Interviewer: The target is an ABM domain-containing protein from Actinomycetes, with this sequence: MHMIMNRIDVPAEDAKAFEATFMESMRATLDGVPGLRRSSLLRPTEEGQPYVSTMEFDSRAGFVAWLRSDSFKAAHSDREAPGMNTSSAIEQYEEIGTITG

The starting binder is a nanobody: EVQLLESGGGEVQPGGSLRLSCAASGFTFSNYAFSWYRQAPGKQREWVSHILSSGDTLYAESVKGRFTISRDNAKNTLYLQMSSLRAEDTAVYYCARLVSRFFINYVVWGQGTLVTVKP

This is the structural model for those sequences.
């Protein structure tokens, strides 16, 4: 399983608008993406921690295919957006083990 | 060029009403979510209301029942109808286009319009 994490620093005053807009985008663009098992948005529980969005792919190949897809382009085609941005950091992981409860 | 231009601010008596407009250009308006924010002198910017591309709305507790956000996709215009205005509603009001996507997160701000509720 190939995991994508995006850590997003969102000011507290923007939290409600960010959450609603991000979830709308995920619902609109991620339905039916081949090889995508699950995607989540995680709210921080302590001040100063970032939001984390996740995508769980069956394989790295599925993620690479998604980057080339119309779904990705539809979600990320905005090239005319100067303004104040939230900070973010994108990370990739391979799952090497899991324990279910 | 992405632009947001607020209008409709002014002076009003307590209990009065104003309608703010935000004219948008340079992008496909119907694809985006928008917020209104406000900033009173000496205070931090405060989120007021949000409208999704679907038309679903959200409000801060301080304005629920008094303010109504709406959008006209044919006119590329965002609105904030403010009613039952109070002295604490005095602020510069900003419209904002929020882009929250998996790899892209940013805000585009308008220039602001001043609303003054006389004591």
């Amino acid at each position: 399983m190939h995991m994508i994490m995006n850590r997003i620093d969102v000011p507290a005053e923007d939290a409600k608008a960010f959450e609603a807009t991000f979830m709308e985008s995920m619902r609109a663009t991620l339905d039916g993406v081949p090889g995508l098992r699950r995607s989540s948005l995680l709210r921080p529980t302590e001040e100063g921690q970032p939001y984390v969005s996740t995508m769980e792919f069956d394989s790295r190949a599925g993620f690479v295919a998604w980057l080339r897809s119309d779904s990705f382009k539809a979600a990320h085609s905005d090239r005319e957006a100067p303004g104040m941005n939230t900070s973010s950091a994108i990370e990739q992981y391979e799952e090497i083990g899991t324990i279910t409860g | 060029e992405v632009q947001l231009l607020e209008s409709g601010g002014g002076e009003v008596q307590p209990g009065g009403s104003l309608r703010l407009s935000c004219a948008a250009s340079g992008f496909t308006f119907s694809n985006y979510a928008f917020s209104w924010y406000r900033q009173a002198p000496g205070k931090q910017r405060e989120w007021v209301s949000h409208i999704l591309s679907s038309g679903d709305t959200l409000y801060a507790e301080s304005v629920k029942g008094r303010f109504t956000i709406s959008r006209d996709n044919a006119k590329n215009t965002l609105y904030l109808q403010m009613s039952s205005l109070r002295a604490e509603d005095t602020a510069v009001y900003y419209c904002a286009r929020l882009v929250s996507r998996f790899f892209i997160n940013y805000v585009v701000w308008g220039q602001g319009t001043l609303v003054t509720v006389k004591p």

Where do they meet?

Designer: Every structure and outcome here is computed, and none is measured. Numbering is sequential along each chain and follows no antibody scheme. The binder's CDR2 and part of its framework lie against a helical stretch of the target, from Asp14 to Glu24. CDR3 reaches across target Phe18 and Phe22 toward Trp66, Phe72 and Ile90, while CDR1 meets target Asp78.

Interviewer: What does the swap Phe102Ser do in CDR3?

Designer: It is predicted to weaken binding, so Phe102 stays. Its ring rests against target Ser53, Thr54, Met55 and Trp66, and its backbone hydrogen-bonds to target Asn6. The serine variant has no reliable placement, plausibly because a small polar group cannot replace that packing.

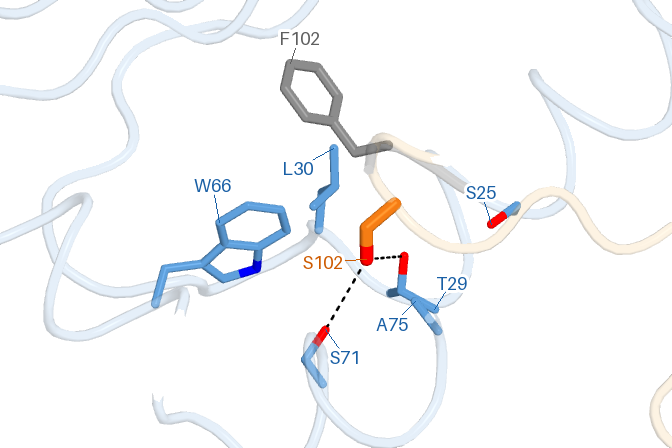
Phe102Ser, with the old binder laid onto the new pose, shows the old side chain in gray, the new in orange, and target residues including Ser25, Trp66 and Ala75 in blue. Here and below, any dashes link polar atoms that lie close in one sampled model; the description keeps to bonds found in a majority of the models.

Interviewer: And Asn105Gly, in the same loop?

Designer: That variant underperforms the start in silico. Asn105 only grazes target Ile8, Phe18, Phe22 and Asn85, yet with glycine the binder's position becomes uncertain. Such light contacts explain little, though glycine may make the loop too flexible.

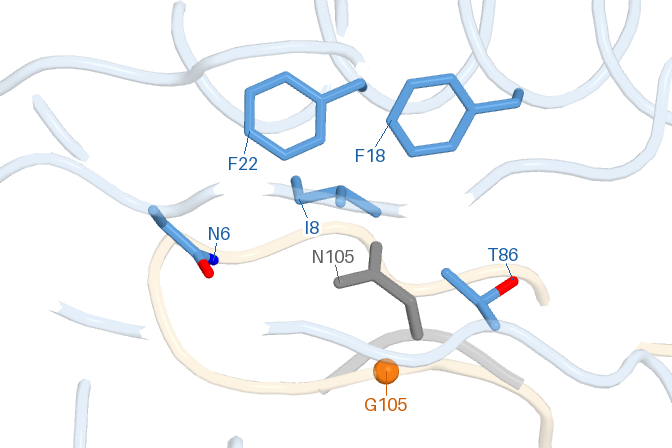
Asn105Gly is shown with target Asn6, Ile8, Phe18, Phe22 and Thr86.

Interviewer: How does Val107Ile fare, further along CDR3?

Designer: It is favored by the calculation and becomes the best design so far. Valine brushes target Pro82, Gly83 and Met84, while the larger isoleucine brushes Asp14 and Met84. Elsewhere, binder Phe102 gains packing against target Met26, but binder Arg45 loses its salt bridge to target Asp14, and binder Phe103 leaves target Ile4. This mixed exchange offers no clear cause.

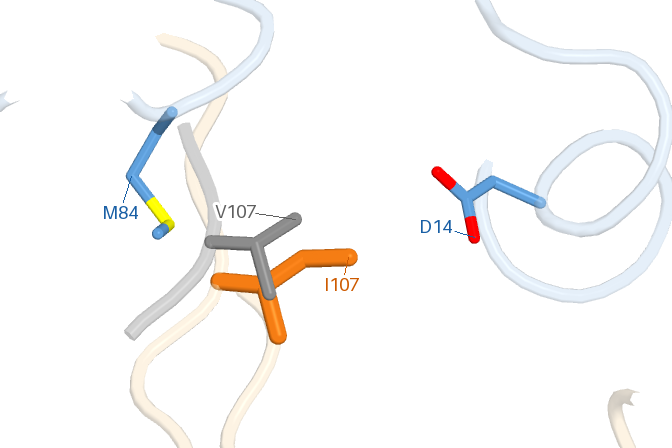
Val107Ile is shown with target Asp14 and Met84.

Interviewer: With Ile107 in place, what about its neighbor, Val108Phe?

Designer: The swap is predicted to be tolerated, without gain, and is not kept. A faint contact with target Ala81 becomes a faint one with Pro82, so the ring seems to find little to cover. Binder Asn105 gains contact with target Thr86, while binder Val2 and Arg97 lose theirs with target Glu80.

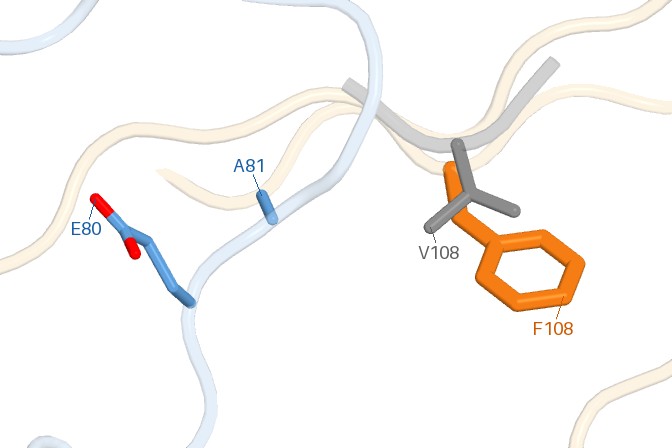
Val108Phe appears beside target Glu80 and Ala81.

Interviewer: What happens with Leu52Ile in CDR2?

Designer: It is disfavored by the calculation. Both isomers lie against target Ala20 and Glu24, but binder Arg97 loses its salt bridge to target Glu80, and binder Phe102 loses target Met26. Branching closer to the backbone may shift how the binder sits on the helix.

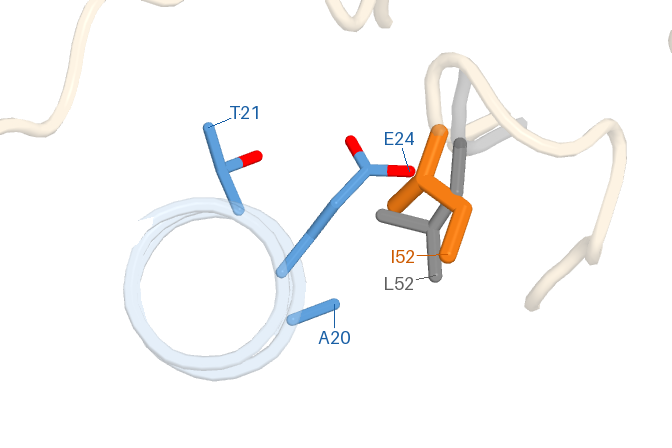
Leu52Ile is shown with target Ala20, Thr21 and Glu24.

Interviewer: And Leu52Arg?

Designer: That is predicted to be severely damaging, so Leu52 stays. Arginine might look like a partner for target Glu24, but no dependable bound arrangement emerges. Taken with the isoleucine result, this suggests that the patch at target Ala20 and Glu24 suits leucine's particular nonpolar shape.

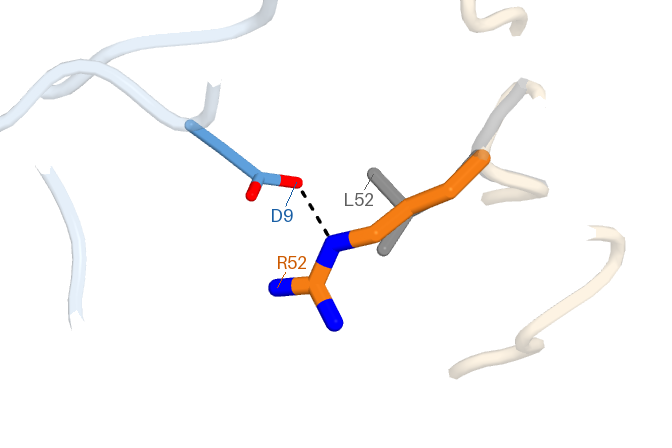
Leu52Arg is shown with target Asp9, the old binder overlaid on the new pose.

Interviewer: Back in CDR3, what does Ser100Leu do?

Designer: It underperforms the best design so far in silico. Like serine, leucine sits against target Phe18, Thr21 and Phe22 and makes a backbone hydrogen bond to Ser25. Binder Leu98 even gains contact with target Thr21, so the contacts do not explain the decline.

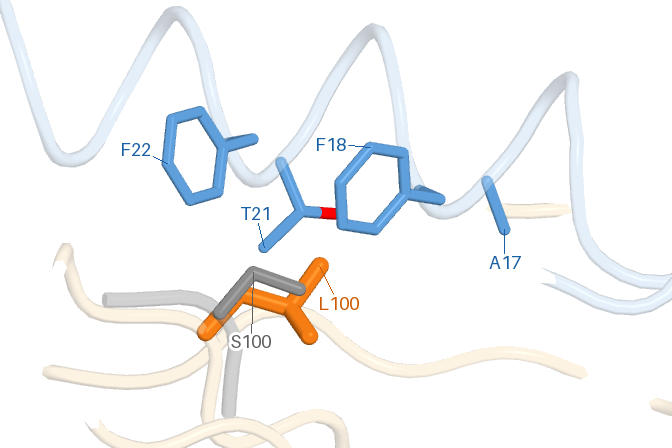
Ser100Leu appears with target Ala17, Phe18, Thr21 and Phe22.

Interviewer: What about an aromatic ring there, Ser100Tyr?

Designer: It comes out about level in silico, and serine stays. Tyrosine covers target Phe18, Thr21 and Phe22 and adds Ala17, but the backbone bond to target Ser25 goes. Since this large ring is accommodated, size alone is unlikely to explain leucine's result.

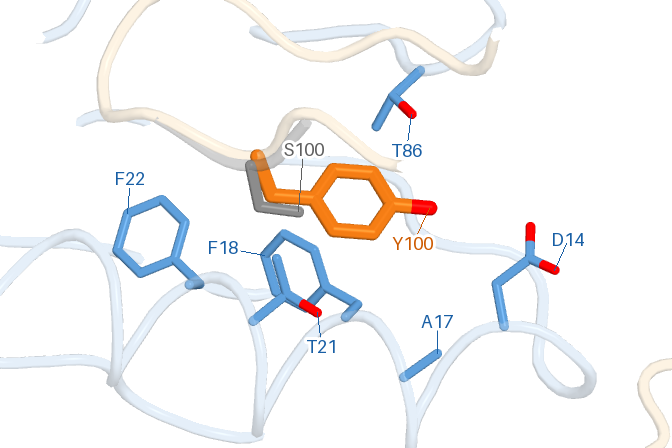
Ser100Tyr is shown with target residues including Ala17, Phe18, Thr21 and Phe22.

Interviewer: How does Tyr106Ala, also in CDR3, compare?

Designer: It is predicted to be tolerated, though it is not carried forward. Tyrosine lies against target Asp78 and Glu80 and hydrogen-bonds to the latter, whereas alanine meets target Met84. Binder Val2 also loses target Glu80, and binder Phe102 loses target Met26. A side chain can look well connected and still be replaceable.

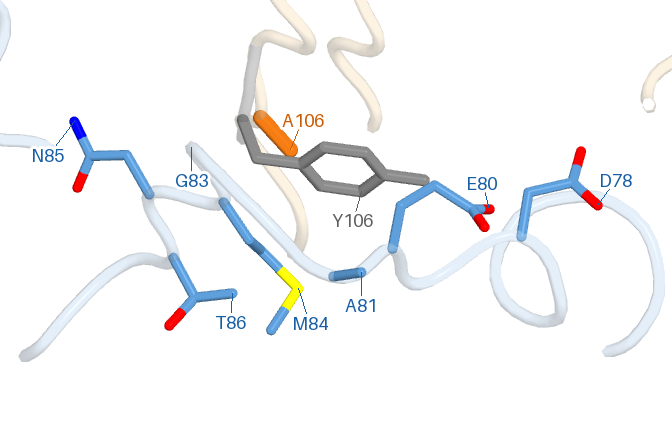
Tyr106Ala is shown with target residues including Asp78, Glu80 and Met84.

Interviewer: What does Ser53Val do in CDR2?

Designer: It is predicted to strengthen binding, and it joins Ile107 in the best design so far. Serine hydrogen-bonds to target Glu24 through both backbone and side chain. Valine keeps the backbone bond and replaces the other with packing. Glutamate has a nonpolar stem, and covering it may be worth more than a hydroxyl bond that competes with water.

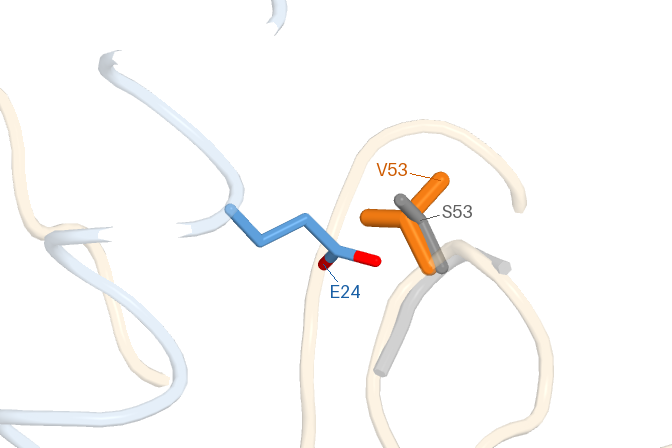
Ser53Val appears beside target Glu24.

Interviewer: On that background, what about Leu98Glu, near the start of CDR3?

Designer: The calculation strongly disfavors it. Leucine rests on target Ala17, and the glutamate variant cannot be placed with confidence. A likely reason is the cost of burying a charge against a nonpolar patch, perhaps worsened by repulsion from target Asp14.

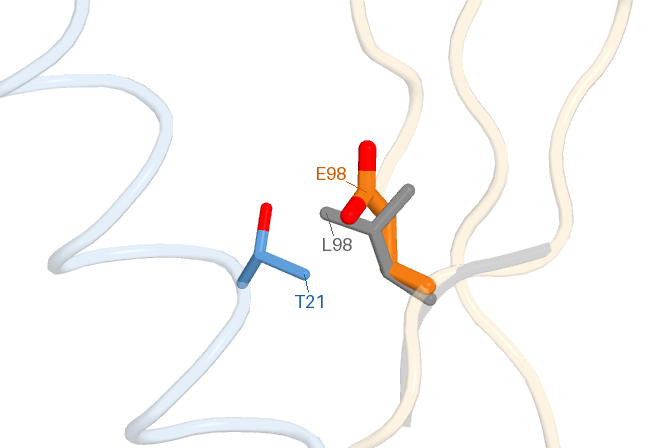
Leu98Glu is shown with target Thr21, the old binder superimposed on the new pose.

Interviewer: And Leu98Trp?

Designer: This variant outperforms the best design so far in silico and takes its place. Where leucine meets target Ala17, tryptophan spans Asp14, Ala17 and Phe18, so its broad ring probably covers the helix more fully. Binder Trp47 also gains target Ala17 and binder Leu52 gains target Thr21, while binder Arg101 loses target Ser25.

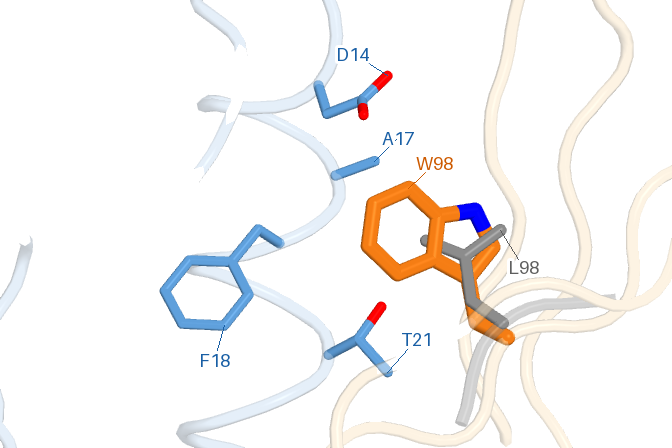
Leu98Trp is shown with target Asp14, Ala17, Phe18 and Thr21.

Interviewer: With Trp98 carried forward, how does Phe103Val fare in the middle of CDR3?

Designer: Predicted binding is about unchanged, and Phe103 stays. Valine still reaches target Phe72 and Ile90 but gives up Trp66, and binder Asn105 loses target Ile8. A smaller hydrophobic group appears sufficient here.

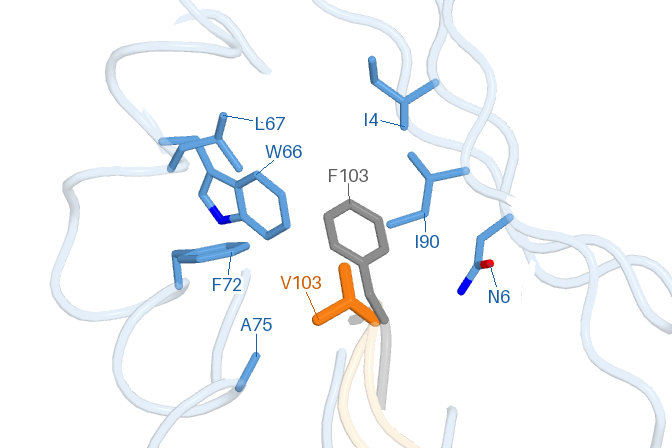
Phe103Val appears among target residues including Trp66, Phe72 and Ile90.

Interviewer: What does Ser100Ile do in this design?

Designer: It is neutral in the calculation and is not kept. Serine now leans only on target Thr21, and isoleucine adds Phe18, Phe22 and a backbone bond to Ser25. Binder Val2 and Arg97 regain target Glu80. However, binder Asn105 loses target Ile8 and Phe18, and binder Tyr106 loses target Ala81, so gains and losses may cancel.

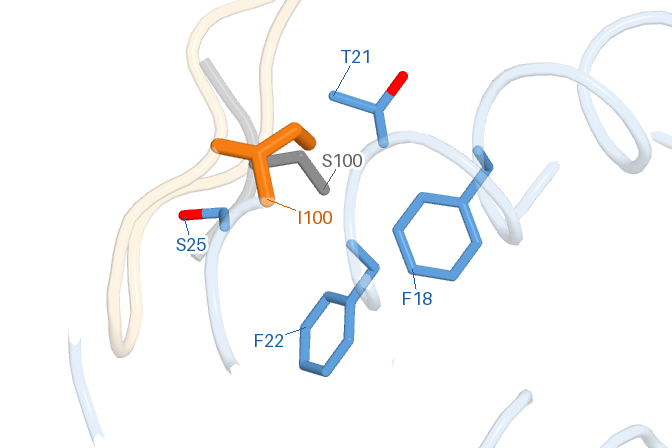
Ser100Ile is shown with target Phe18, Thr21, Phe22 and Ser25.

Interviewer: How about Ile107Leu?

Designer: Leucine is predicted to be tolerated, with no advantage, so isoleucine stays. Of the light contacts with target Asp14 and Met84, only the latter persists, and binder Ser100 loses target Thr21. Exact branching seems unimportant at so loose a contact.

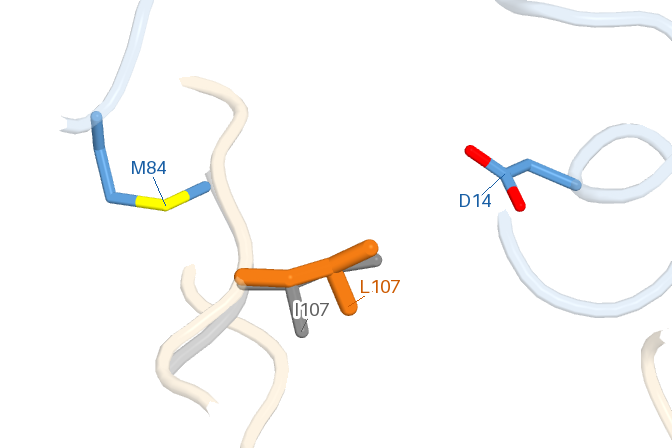
Ile107Leu appears with target Asp14 and Met84.

Interviewer: And Ile107Val, which restores the starting residue?

Designer: It performs about equally in silico, and Ile107 is retained. Valine trades those light contacts for a backbone hydrogen bond to target Asn85, and binder Arg101 gains target His76. Isoleucine's earlier advantage is not evident with Val53 and Trp98 present, so it may depend on the surrounding design.

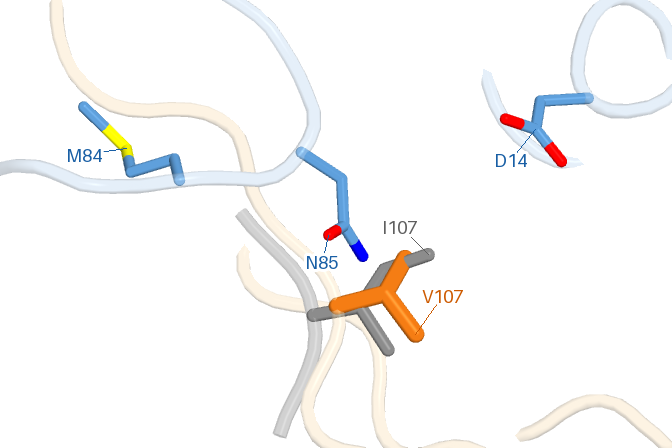
Ile107Val is shown with target Asp14, Met84 and Asn85.

Interviewer: What does Ser100Ala do?

Designer: It leaves predicted binding much the same, and serine stays. Alanine keeps target Thr21 and adds Phe22 and a backbone bond to Ser25, while binder Asn105 loses target Phe18. The serine hydroxyl therefore looks dispensable.

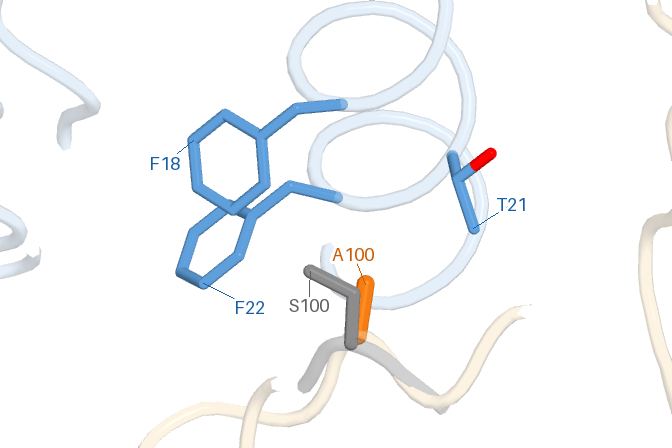
Ser100Ala appears with target Phe18, Thr21 and Phe22.

Interviewer: Which design ranks best overall?

Designer: The one carrying Ser53Val + Leu98Trp + Val107Ile. It far outperforms the start in silico, although its interface is predicted with only moderate confidence. Its sequence is: EVQLLESGGGEVQPGGSLRLSCAASGFTFSNYAFSWYRQAPGKQREWVSHILVSGDTLYAESVKGRFTISRDNAKNTLYLQMSSLRAEDTAVYYCARWVSRFFINYIVWGQGTLVTVKP

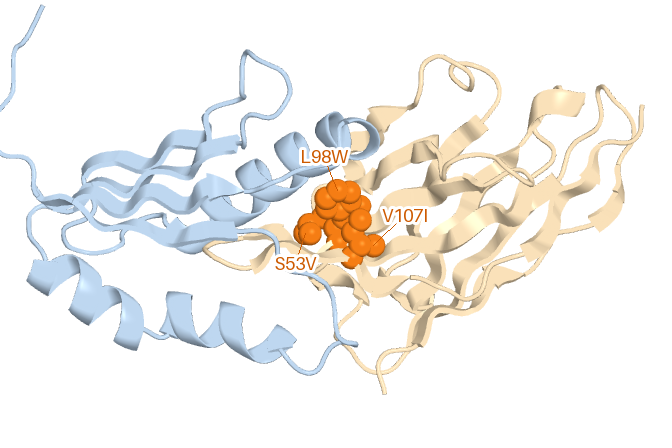
The whole final complex has the target in pale blue and the binder in pale orange, with the side chains of Val53, Trp98 and Ile107 as orange spheres.

Interviewer: So what does this target want from a binder?

Designer: The predictions favor well-shaped nonpolar cover along the target's helical stretch from Asp14 to Glu24. That means a broad aromatic at binder position 98, leucine at 52, and valine at 53 with its backbone bond to target Glu24. In CDR3 they favor keeping Phe102, against target Met26 and Trp66, and Asn105, beside target Ile8 and Phe18. Binder Tyr32, Tyr37 and His50 make modelled hydrogen bonds to target Asp78, Asp14 and Thr21 respectively, though no variant tests them.

There is more latitude at binder positions 103, 106, 107 and 108, and position 100 accepts serine, alanine, isoleucine or tyrosine. The calculation disfavors isoleucine at 52, leucine at 100, serine at 102 and glycine at 105. Its largest penalties come from putting a charge where a nonpolar side chain meets the helix, with arginine at 52 or glutamate at 98.